Student: How does a binder grip a site where a glutamate-rich helix lies beside a strand bearing phenylalanine and methionine? The target is an ABM domain-containing protein from the Terrabacteria group.

Its sequence is: MHMTIRRYTVAPAQADEVIRRVDDDWLERVHKLPGFVSYHVVRPAPDRLVSVTAYLDADAAHRGAEASAEWVGERLGDLDVKFEDMAEGEVVVHGGA

The starting minibinder is: SKEELKKQMEAAEKLFEALEKIDVKIVELLGKKKERKAAKEKIFEELDKTFDAGRGKMKDNQELIAAAAFEKGKAKNAVKQAVKQ

Backbone model:
Amino acid sequence: MHMTIRRYTVAPAQADEVIRRVDDDWLERVHKLPGFVSYHVVRPAPDRLVSVTAYLDADAAHRGAEASAEWVGERLGDLDVKFEDMAEGEVVVHGGA
Amino acid sequence: SKEELKKQMEAAEKLFEALEKIDVKIVELLGKKKERKAAKEKIFEELDKTFDAGRGKMKDNQELIAAAAFEKGKAKNAVKQAVKQ
Repeated sequence: MHMTIRRYTVAPAQADEVIRRVDDDWLERVHKLPGFVSYHVVRPAPDRLVSVTAYLDADAAHRGAEASAEWVGERLGDLDVKFEDMAEGEVVVHGGA
Repeated sequence: SKEELKKQMEAAEKLFEALEKIDVKIVELLGKKKERKAAKEKIFEELDKTFDAGRGKMKDNQELIAAAAFEKGKAKNAVKQAVKQ
């Protein structure tokens, strides 16, 4: 299993609209990506959004990260959203309910 | 390695420069009002081809590839906005 962690800065006044578009559009698309396992968006600060996406393998994670980044640029390009960075790697410890 | 990272950064810079040239093509599109949808699709194909040509050179740097994909998406947004005017 492989995960991507992508961090964004967003205008705080637009964060609800960003979240709405992710929930209404991207969430349905990400479910259809090959190898998709799980998707979460965390809001650690009023101006920060962090996505965590899990995939079955590295190839799926790499292609998923490309699709995700392009979607953000294209479908949120009218909003003040900045891509900060990405971490990705193999899941080496796993736990869950 | 340091040399491999430098090559990847140079490939990314070339890709970003190519994506910036889309502004010139947007201006050309505004002069072709009757075929806006077809012109948009042609520019999207060119953006995809430009990204794909640069992507292979960055294949070991997934963060740079994601940054480039984000900029490709932003360019597509700008084209869509220009065509709607």

Tutor: It has to cover greasy side chains while leaving the acids either water or a polar partner. The structures and binding effects discussed here, however plausible, are only predictions. Each round mutates the binder and is compared with the reference, the best design so far.

Student: Binder Q62 rests against target H62 and E88, and F70 against target A69, V72, G73, K82 and F83. Can I order Q62V+F70L without worrying about losing binding?

Tutor: Yes, predicted binding holds steady, and the reference stays. V62 adds target M86, while L70 keeps only target A69 and V72. Binder E63 loses its hydrogen bond to the target M86 backbone. Gains and losses may cancel.

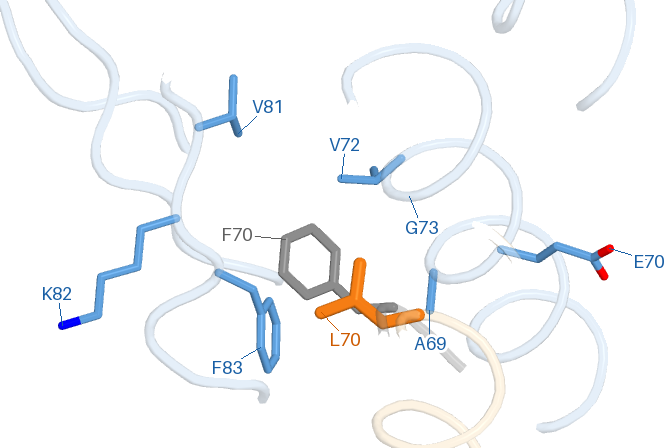
F70L is shown with the old side chain gray, the new one orange, and target residues, including A69, V72 and F83, blue. In every panel, a dashed line is a polar contact in that particular model; only those that persist from model to model count as bonds in the text.

Student: Binder F51 lies against target E66, and K80 forms a salt bridge with target E74, close to target R75. Is binding better with F51R+K80N?

Tutor: No, it is predicted to be far worse, with no reliable placement of the binder. Losing aromatic packing, the salt bridge or both could be responsible.

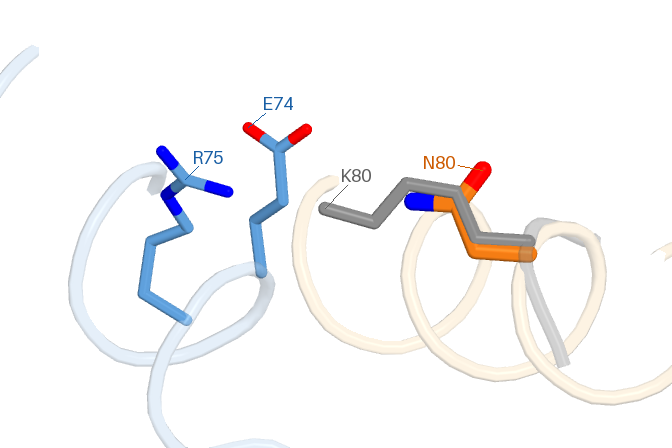
K80N is shown with target E74 and R75.

Student: Binder Q62 meets target H62 and E88, and K80 pairs with target E74. What does Q62M+K80L do to complex formation?

Tutor: It is predicted to be favored, and this becomes the reference. M62 keeps the same partners, L80 grazes target E74 and R75, and binder N77 gains hydrogen bonds to target D78, though binder E63 loses its backbone bond. Relieving repulsion from target R75 may outweigh the lost salt bridge, but neither mutation is tested alone.

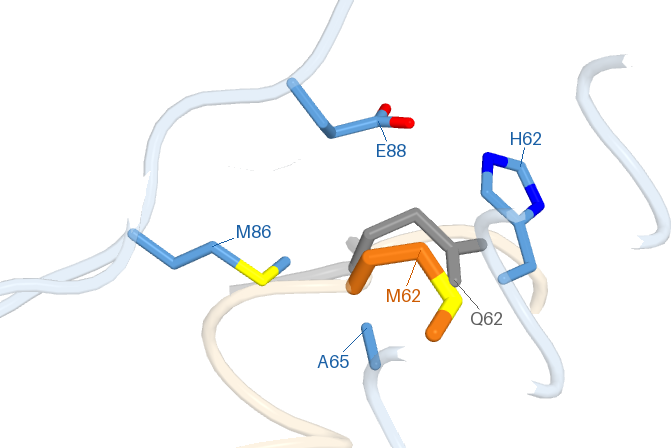
Q62M is shown with target H62, A65, M86 and E88.

Student: Binder F51 covers target E66, and F70 spans target V72 and F83. Is F51L+F70D worth synthesizing for tighter binding?

Tutor: No, it is expected to bind far worse, and no dependable complex emerges. Aspartate plausibly suits this patch poorly, since burying a charge among nonpolar groups is costly, though F51L may contribute.

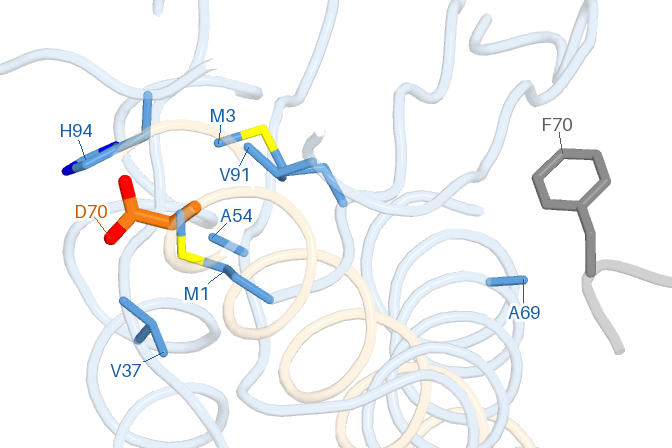
F70D is overlaid on the earlier pose, with target residues including M3, V37, A54 and A69.

Student: Binder K32, in a loop, and D52, in helix 2, have no lasting target contact. Is K32D+D52L tighter or looser than the reference?

Tutor: Tighter, by prediction, so both mutations carry forward. Neither new residue engages the target, and binder A66 loses its packing against target F83 and M86. The contacts don't explain the gain.

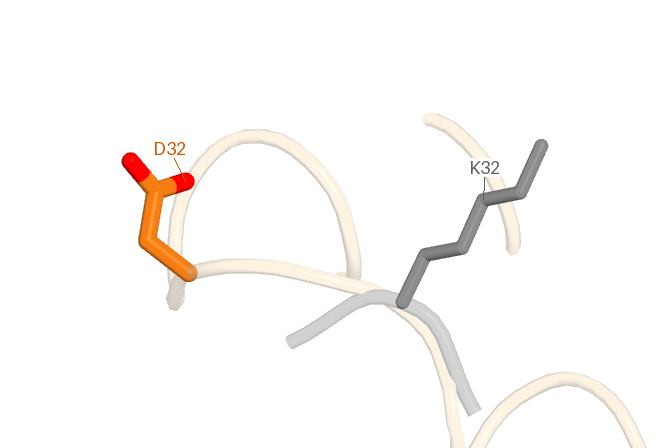
K32D is shown with the old binder overlaid on the new pose and no target residue nearby.

Student: Binder A66 brushes target A69, F83 and M86, while K74 leans on target G73. Does A66V+K74L raise, lower or preserve binding?

Tutor: It lowers predicted binding sharply, leaving the arrangement uncertain. Valine branches close to the backbone and may crowd a space that suits alanine, but K74L could matter as much.

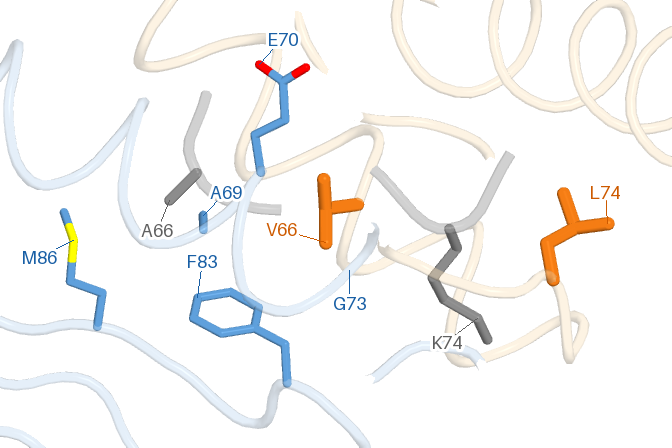
A66V+K74L is overlaid on the earlier pose, with target A69, G73, F83 and M86.

Student: Binder R55 forms a salt bridge with target E66, and N77 hydrogen-bonds to target E74 and D78. Can I safely order R55H+N77H?

Tutor: No, computed binding drops steeply, with no trustworthy structure. Histidine is mostly neutral, so it probably replaces arginine's charge poorly, and its ring may miss asparagine's hydrogen-bond geometry.

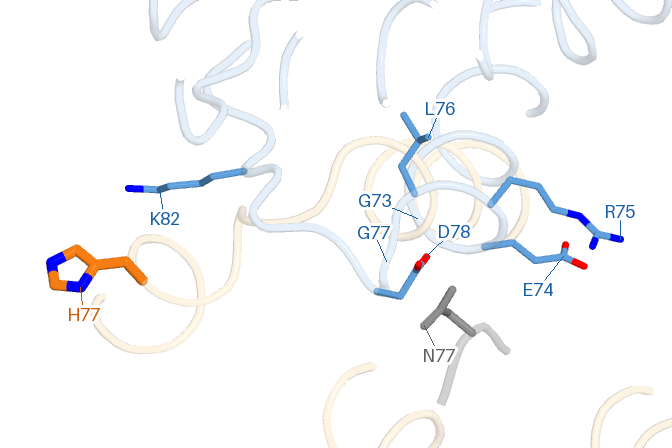
N77H is overlaid on the earlier pose, with target E74, G77 and D78.

Student: Binder M62 touches target H62, and binder G73 shares a backbone hydrogen bond with target E74. Does M62P+G73S bind better?

Tutor: No, far worse in the prediction. P62 still meets target H62, while S73 hydrogen-bonds to the target E70 backbone and presses against that helix. Binder E63 and A67 lose hold of target D85 and F83. Serine may wedge the helices apart, or proline may distort helix 3.

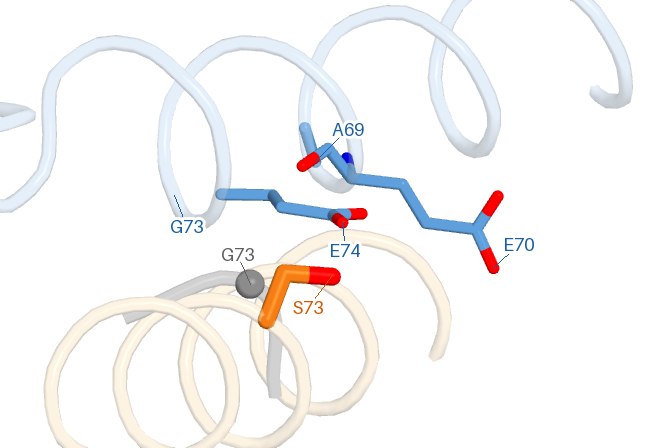
G73S is shown with target A69, E70, G73 and E74.

Student: Binder E63 sits against target D85, and binder A67 against target F83. How does E63R+A67V affect complex formation?

Tutor: It is predicted to be strongly disfavored, and the contacts become unreadable. Arginine near an aspartate sounds attractive, but the extra bulk at either position may not fit beside the strand.

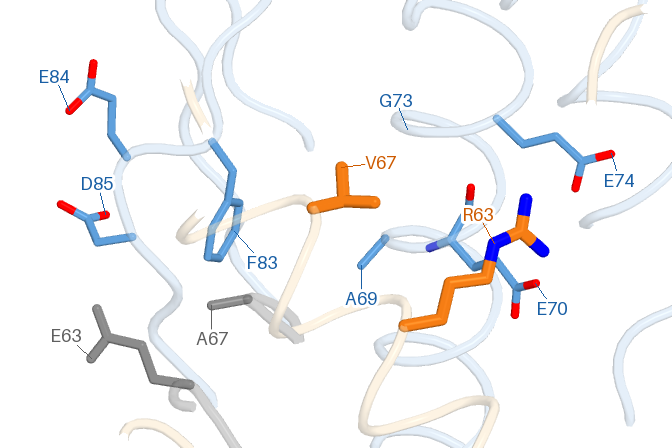
E63R+A67V is overlaid on the earlier pose, with target F83, E84 and D85.

Student: Binder F44 just reaches target E74, while K76 lies along it and pairs with target E70. Is F44Y+K76S worth making?

Tutor: No, modelled binding is much weaker, without a settled pose. Serine has neither lysine's reach nor its charge, a likely cost, although tyrosine's effect isn't separated.

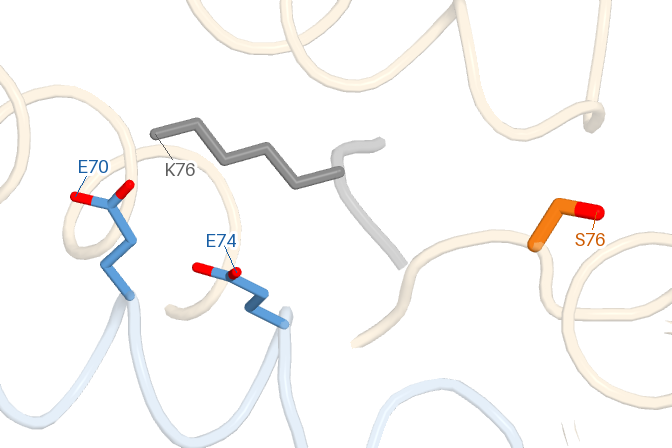
K76S is overlaid on the earlier pose, with target E70 and E74.

Student: Binder F70 bridges the target's helix and strand, and K74 touches target G73. Is F70P+K74R tighter or looser?

Tutor: Much looser, as computed, with no convincing placement. Arginine keeps the charge, so suspicion falls on proline, which removes the aromatic ring and tends to break helices.

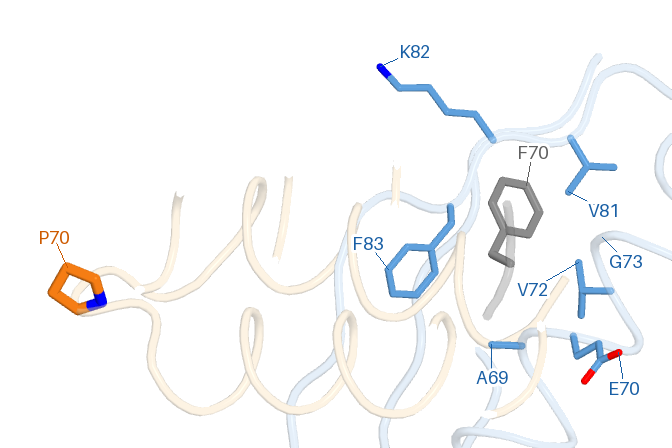
F70P is overlaid on the earlier pose, with target A69, V72, K82 and F83.

Student: Consider A11K+K84E, in binder helices 1 and 3, where neither original residue steadily touches the target. Does it raise, lower or preserve binding?

Tutor: It raises predicted binding and becomes the reference. Both new residues stay off the interface, and binder N77 loses its bond to the target D78 side chain. Effects on the binder's own fold are conceivable, but the contacts offer no explanation.

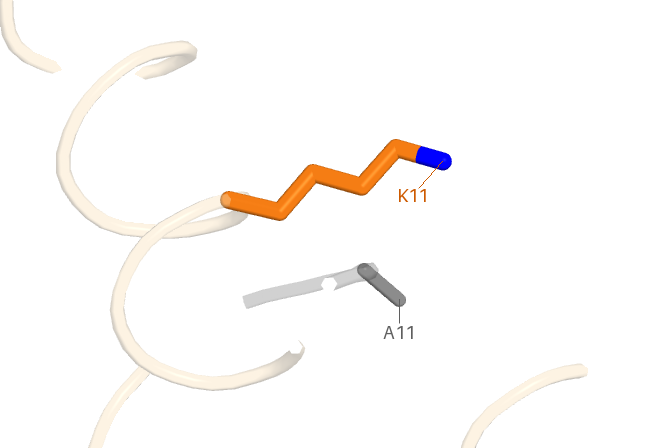
A11K is shown with the old binder overlaid on the new pose and no target residue nearby.

Student: Binder E46 has no regular target partner, while N77 bonds to the backbone of target E74 and D78. Can I order E46L+N77H without losing binding?

Tutor: No, expect a large drop, with no credible complex. Both pairs containing N77H fare badly, which suggests that asparagine's compact amide matters, without isolating it.

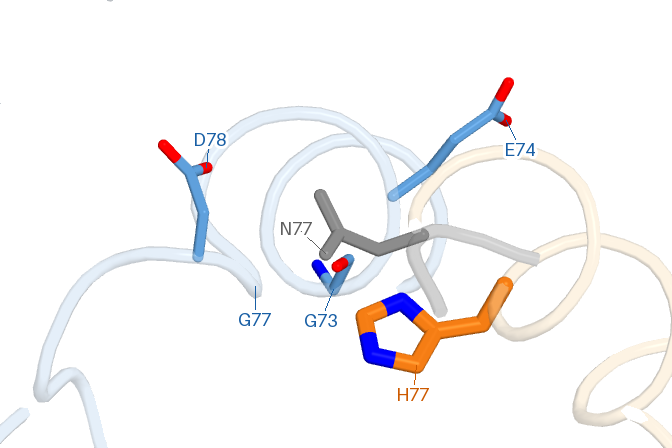
N77H is overlaid on the earlier pose, with target G73, E74, G77 and D78.

Student: Binder F44 skims target E74, and E63 rests on target D85. Does F44L+E63P improve binding?

Tutor: No, it is predicted to be far worse. L44 loses touch, P63 only grazes target F83 and M86, and binder N77 loses its bond to the target D78 backbone. Proline may shift helix 3, or leucine may support it less well.

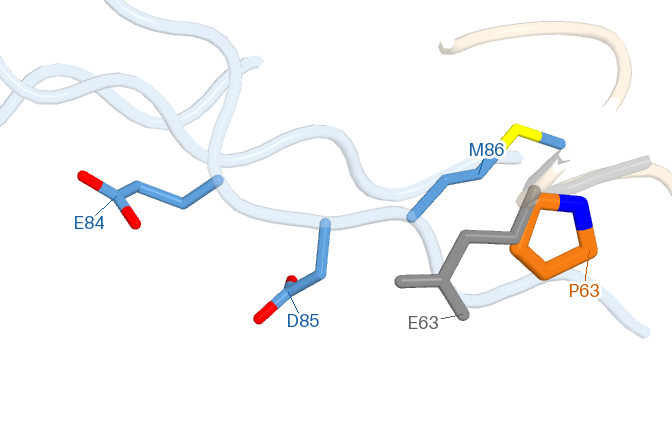
E63P is shown with target E84, D85 and M86.

Student: Binder G73 meets the target E74 backbone, and K76 pairs with target E70. What is the outlook for complex formation with G73A+K76E?

Tutor: It is predicted to be heavily disfavored, with the pose unresolved. Glutamate would face the target's acids, and even alanine's methyl group might obstruct the close approach that glycine allows.

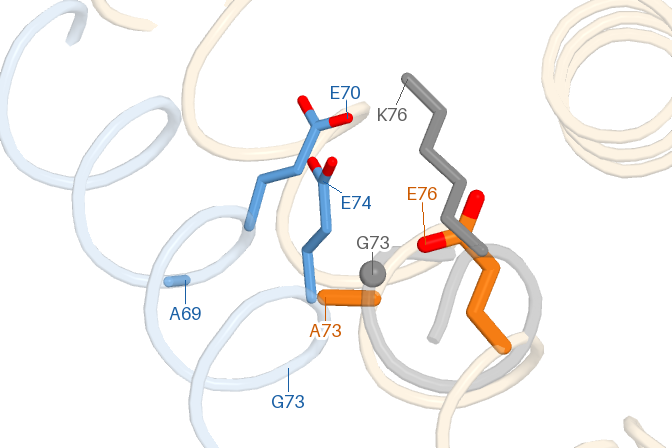
G73A+K76E is overlaid on the earlier pose, with target E70, G73 and E74.

Student: Binder E63 contacts target D85, and Q81 lightly brushes target D78. Is E63N+Q81N worth synthesizing?

Tutor: No, predicted binding is far worse. N81 loses that faint contact, yet N63 keeps target D85 and adds packing and a backbone hydrogen bond at target M86. These contacts don't account for the loss.

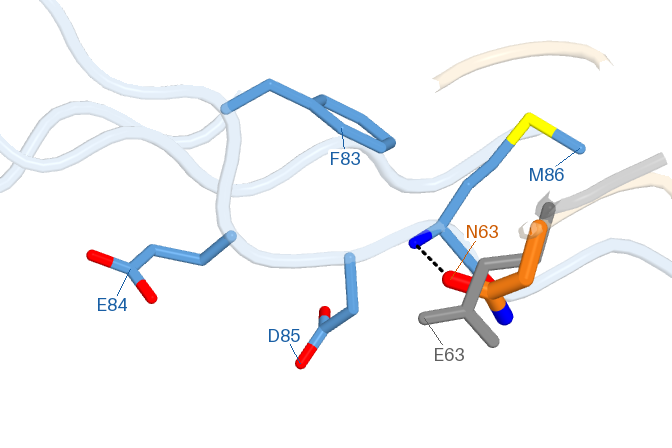
E63N is shown with target F83, E84, D85 and M86.

Student: Binder A66 sits just beside target A69, F83 and M86, and K74 against target G73. Which way does A66E+K74L move binding?

Tutor: Far down, in the prediction, with no reliable geometry. Glutamate may be too large and polar there. However, both substitutions at 66 come with K74L, which could explain both losses.

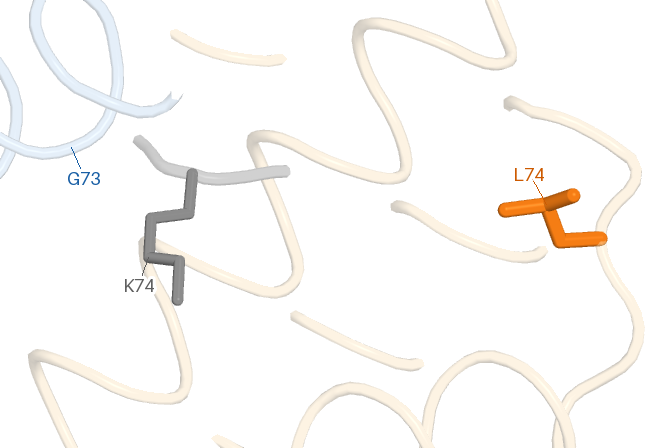
K74L is overlaid on the earlier pose, with target G73.

Student: Binder I65 lies against target E66, and L80 now against target E74. Is I65K+L80Y tighter or looser?

Tutor: It is modelled as much looser. K65 touches target E66 without forming a salt bridge, and Y80 hydrogen-bonds to target E74. Binder F51 and M62 lose target E66 and E88 respectively, so disturbed packing may outweigh the new bond.

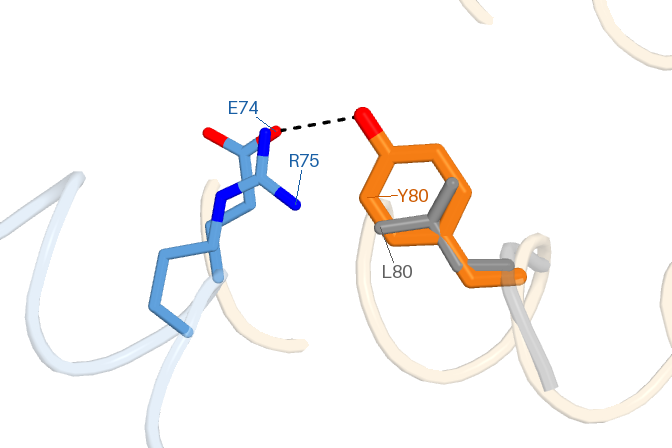
L80Y is shown with target E74 and R75.

Student: Binder F70 nestles against target V72 and F83, and K76 pairs with target E70. Can I order F70I+K76S without worry?

Tutor: No, expected binding falls greatly, and no clear pose remains. Leucine at 70 is tolerated alongside Q62V, so losing the ring seems an insufficient reason. Isoleucine's shape or the lost salt bridge is likelier.

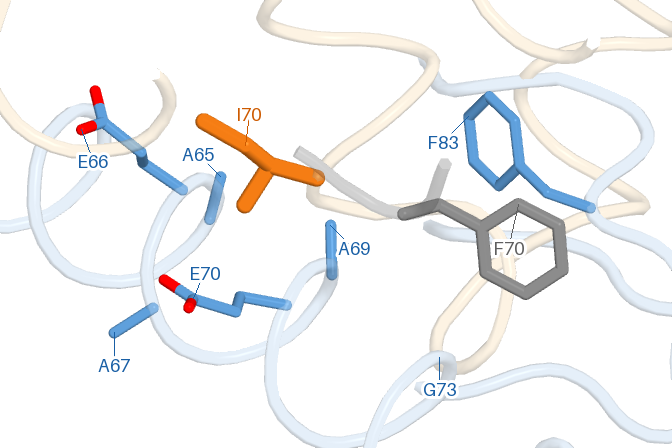
F70I is overlaid on the earlier pose, with target A69, G73 and F83.

Student: Which design comes out best overall?

Tutor: The one carrying A11K+K32D+D52L+Q62M+K80L+K84E, which is predicted to bind far better than the start, with a confidently modelled interface.

Its sequence is: SKEELKKQMEKAEKLFEALEKIDVKIVELLGDKKERKAAKEKIFEELDKTFLAGRGKMKDNMELIAAAAFEKGKAKNAVLQAVEQ

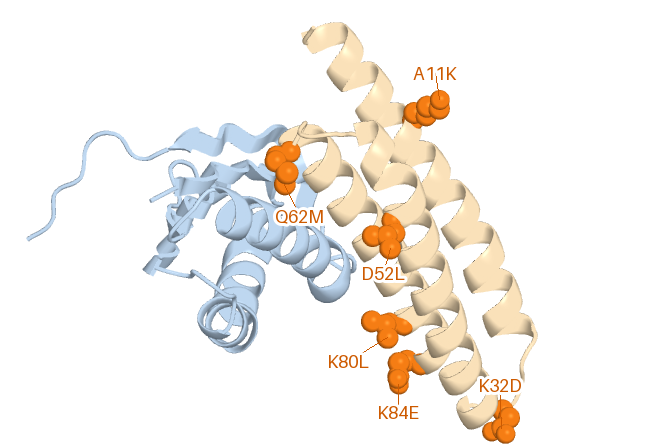
The final complex shows the target in pale blue, the binder in pale orange, and side chains changed from the start as orange spheres.

Student: So what does this target want from a binder?

Tutor: The predictions favor an interface carried mainly by helix 3. Long, positive side chains answer the acids: binder R55, from helix 2, pairs with target E66, and K72 and K76 with target E70. Nonpolar ones supply packing: binder F51 and I65 on target E66, F70 across helix and strand, M62 on target H62 and E88, and L80 on target E74. Binder N77 offers an amide to the target backbone, while E63 and K74 seem worth keeping against target D85 and G73.

They also favor small residues at binder positions 66, 67 and 73, and leave room for gains away from the interface. Because the mutations come in pairs, these preferences are inferences. The apparent things to avoid are proline in helix 3, bulk where the chains approach closely, acid at binder 70 or 76, and removing the charges that face target E66 and E70.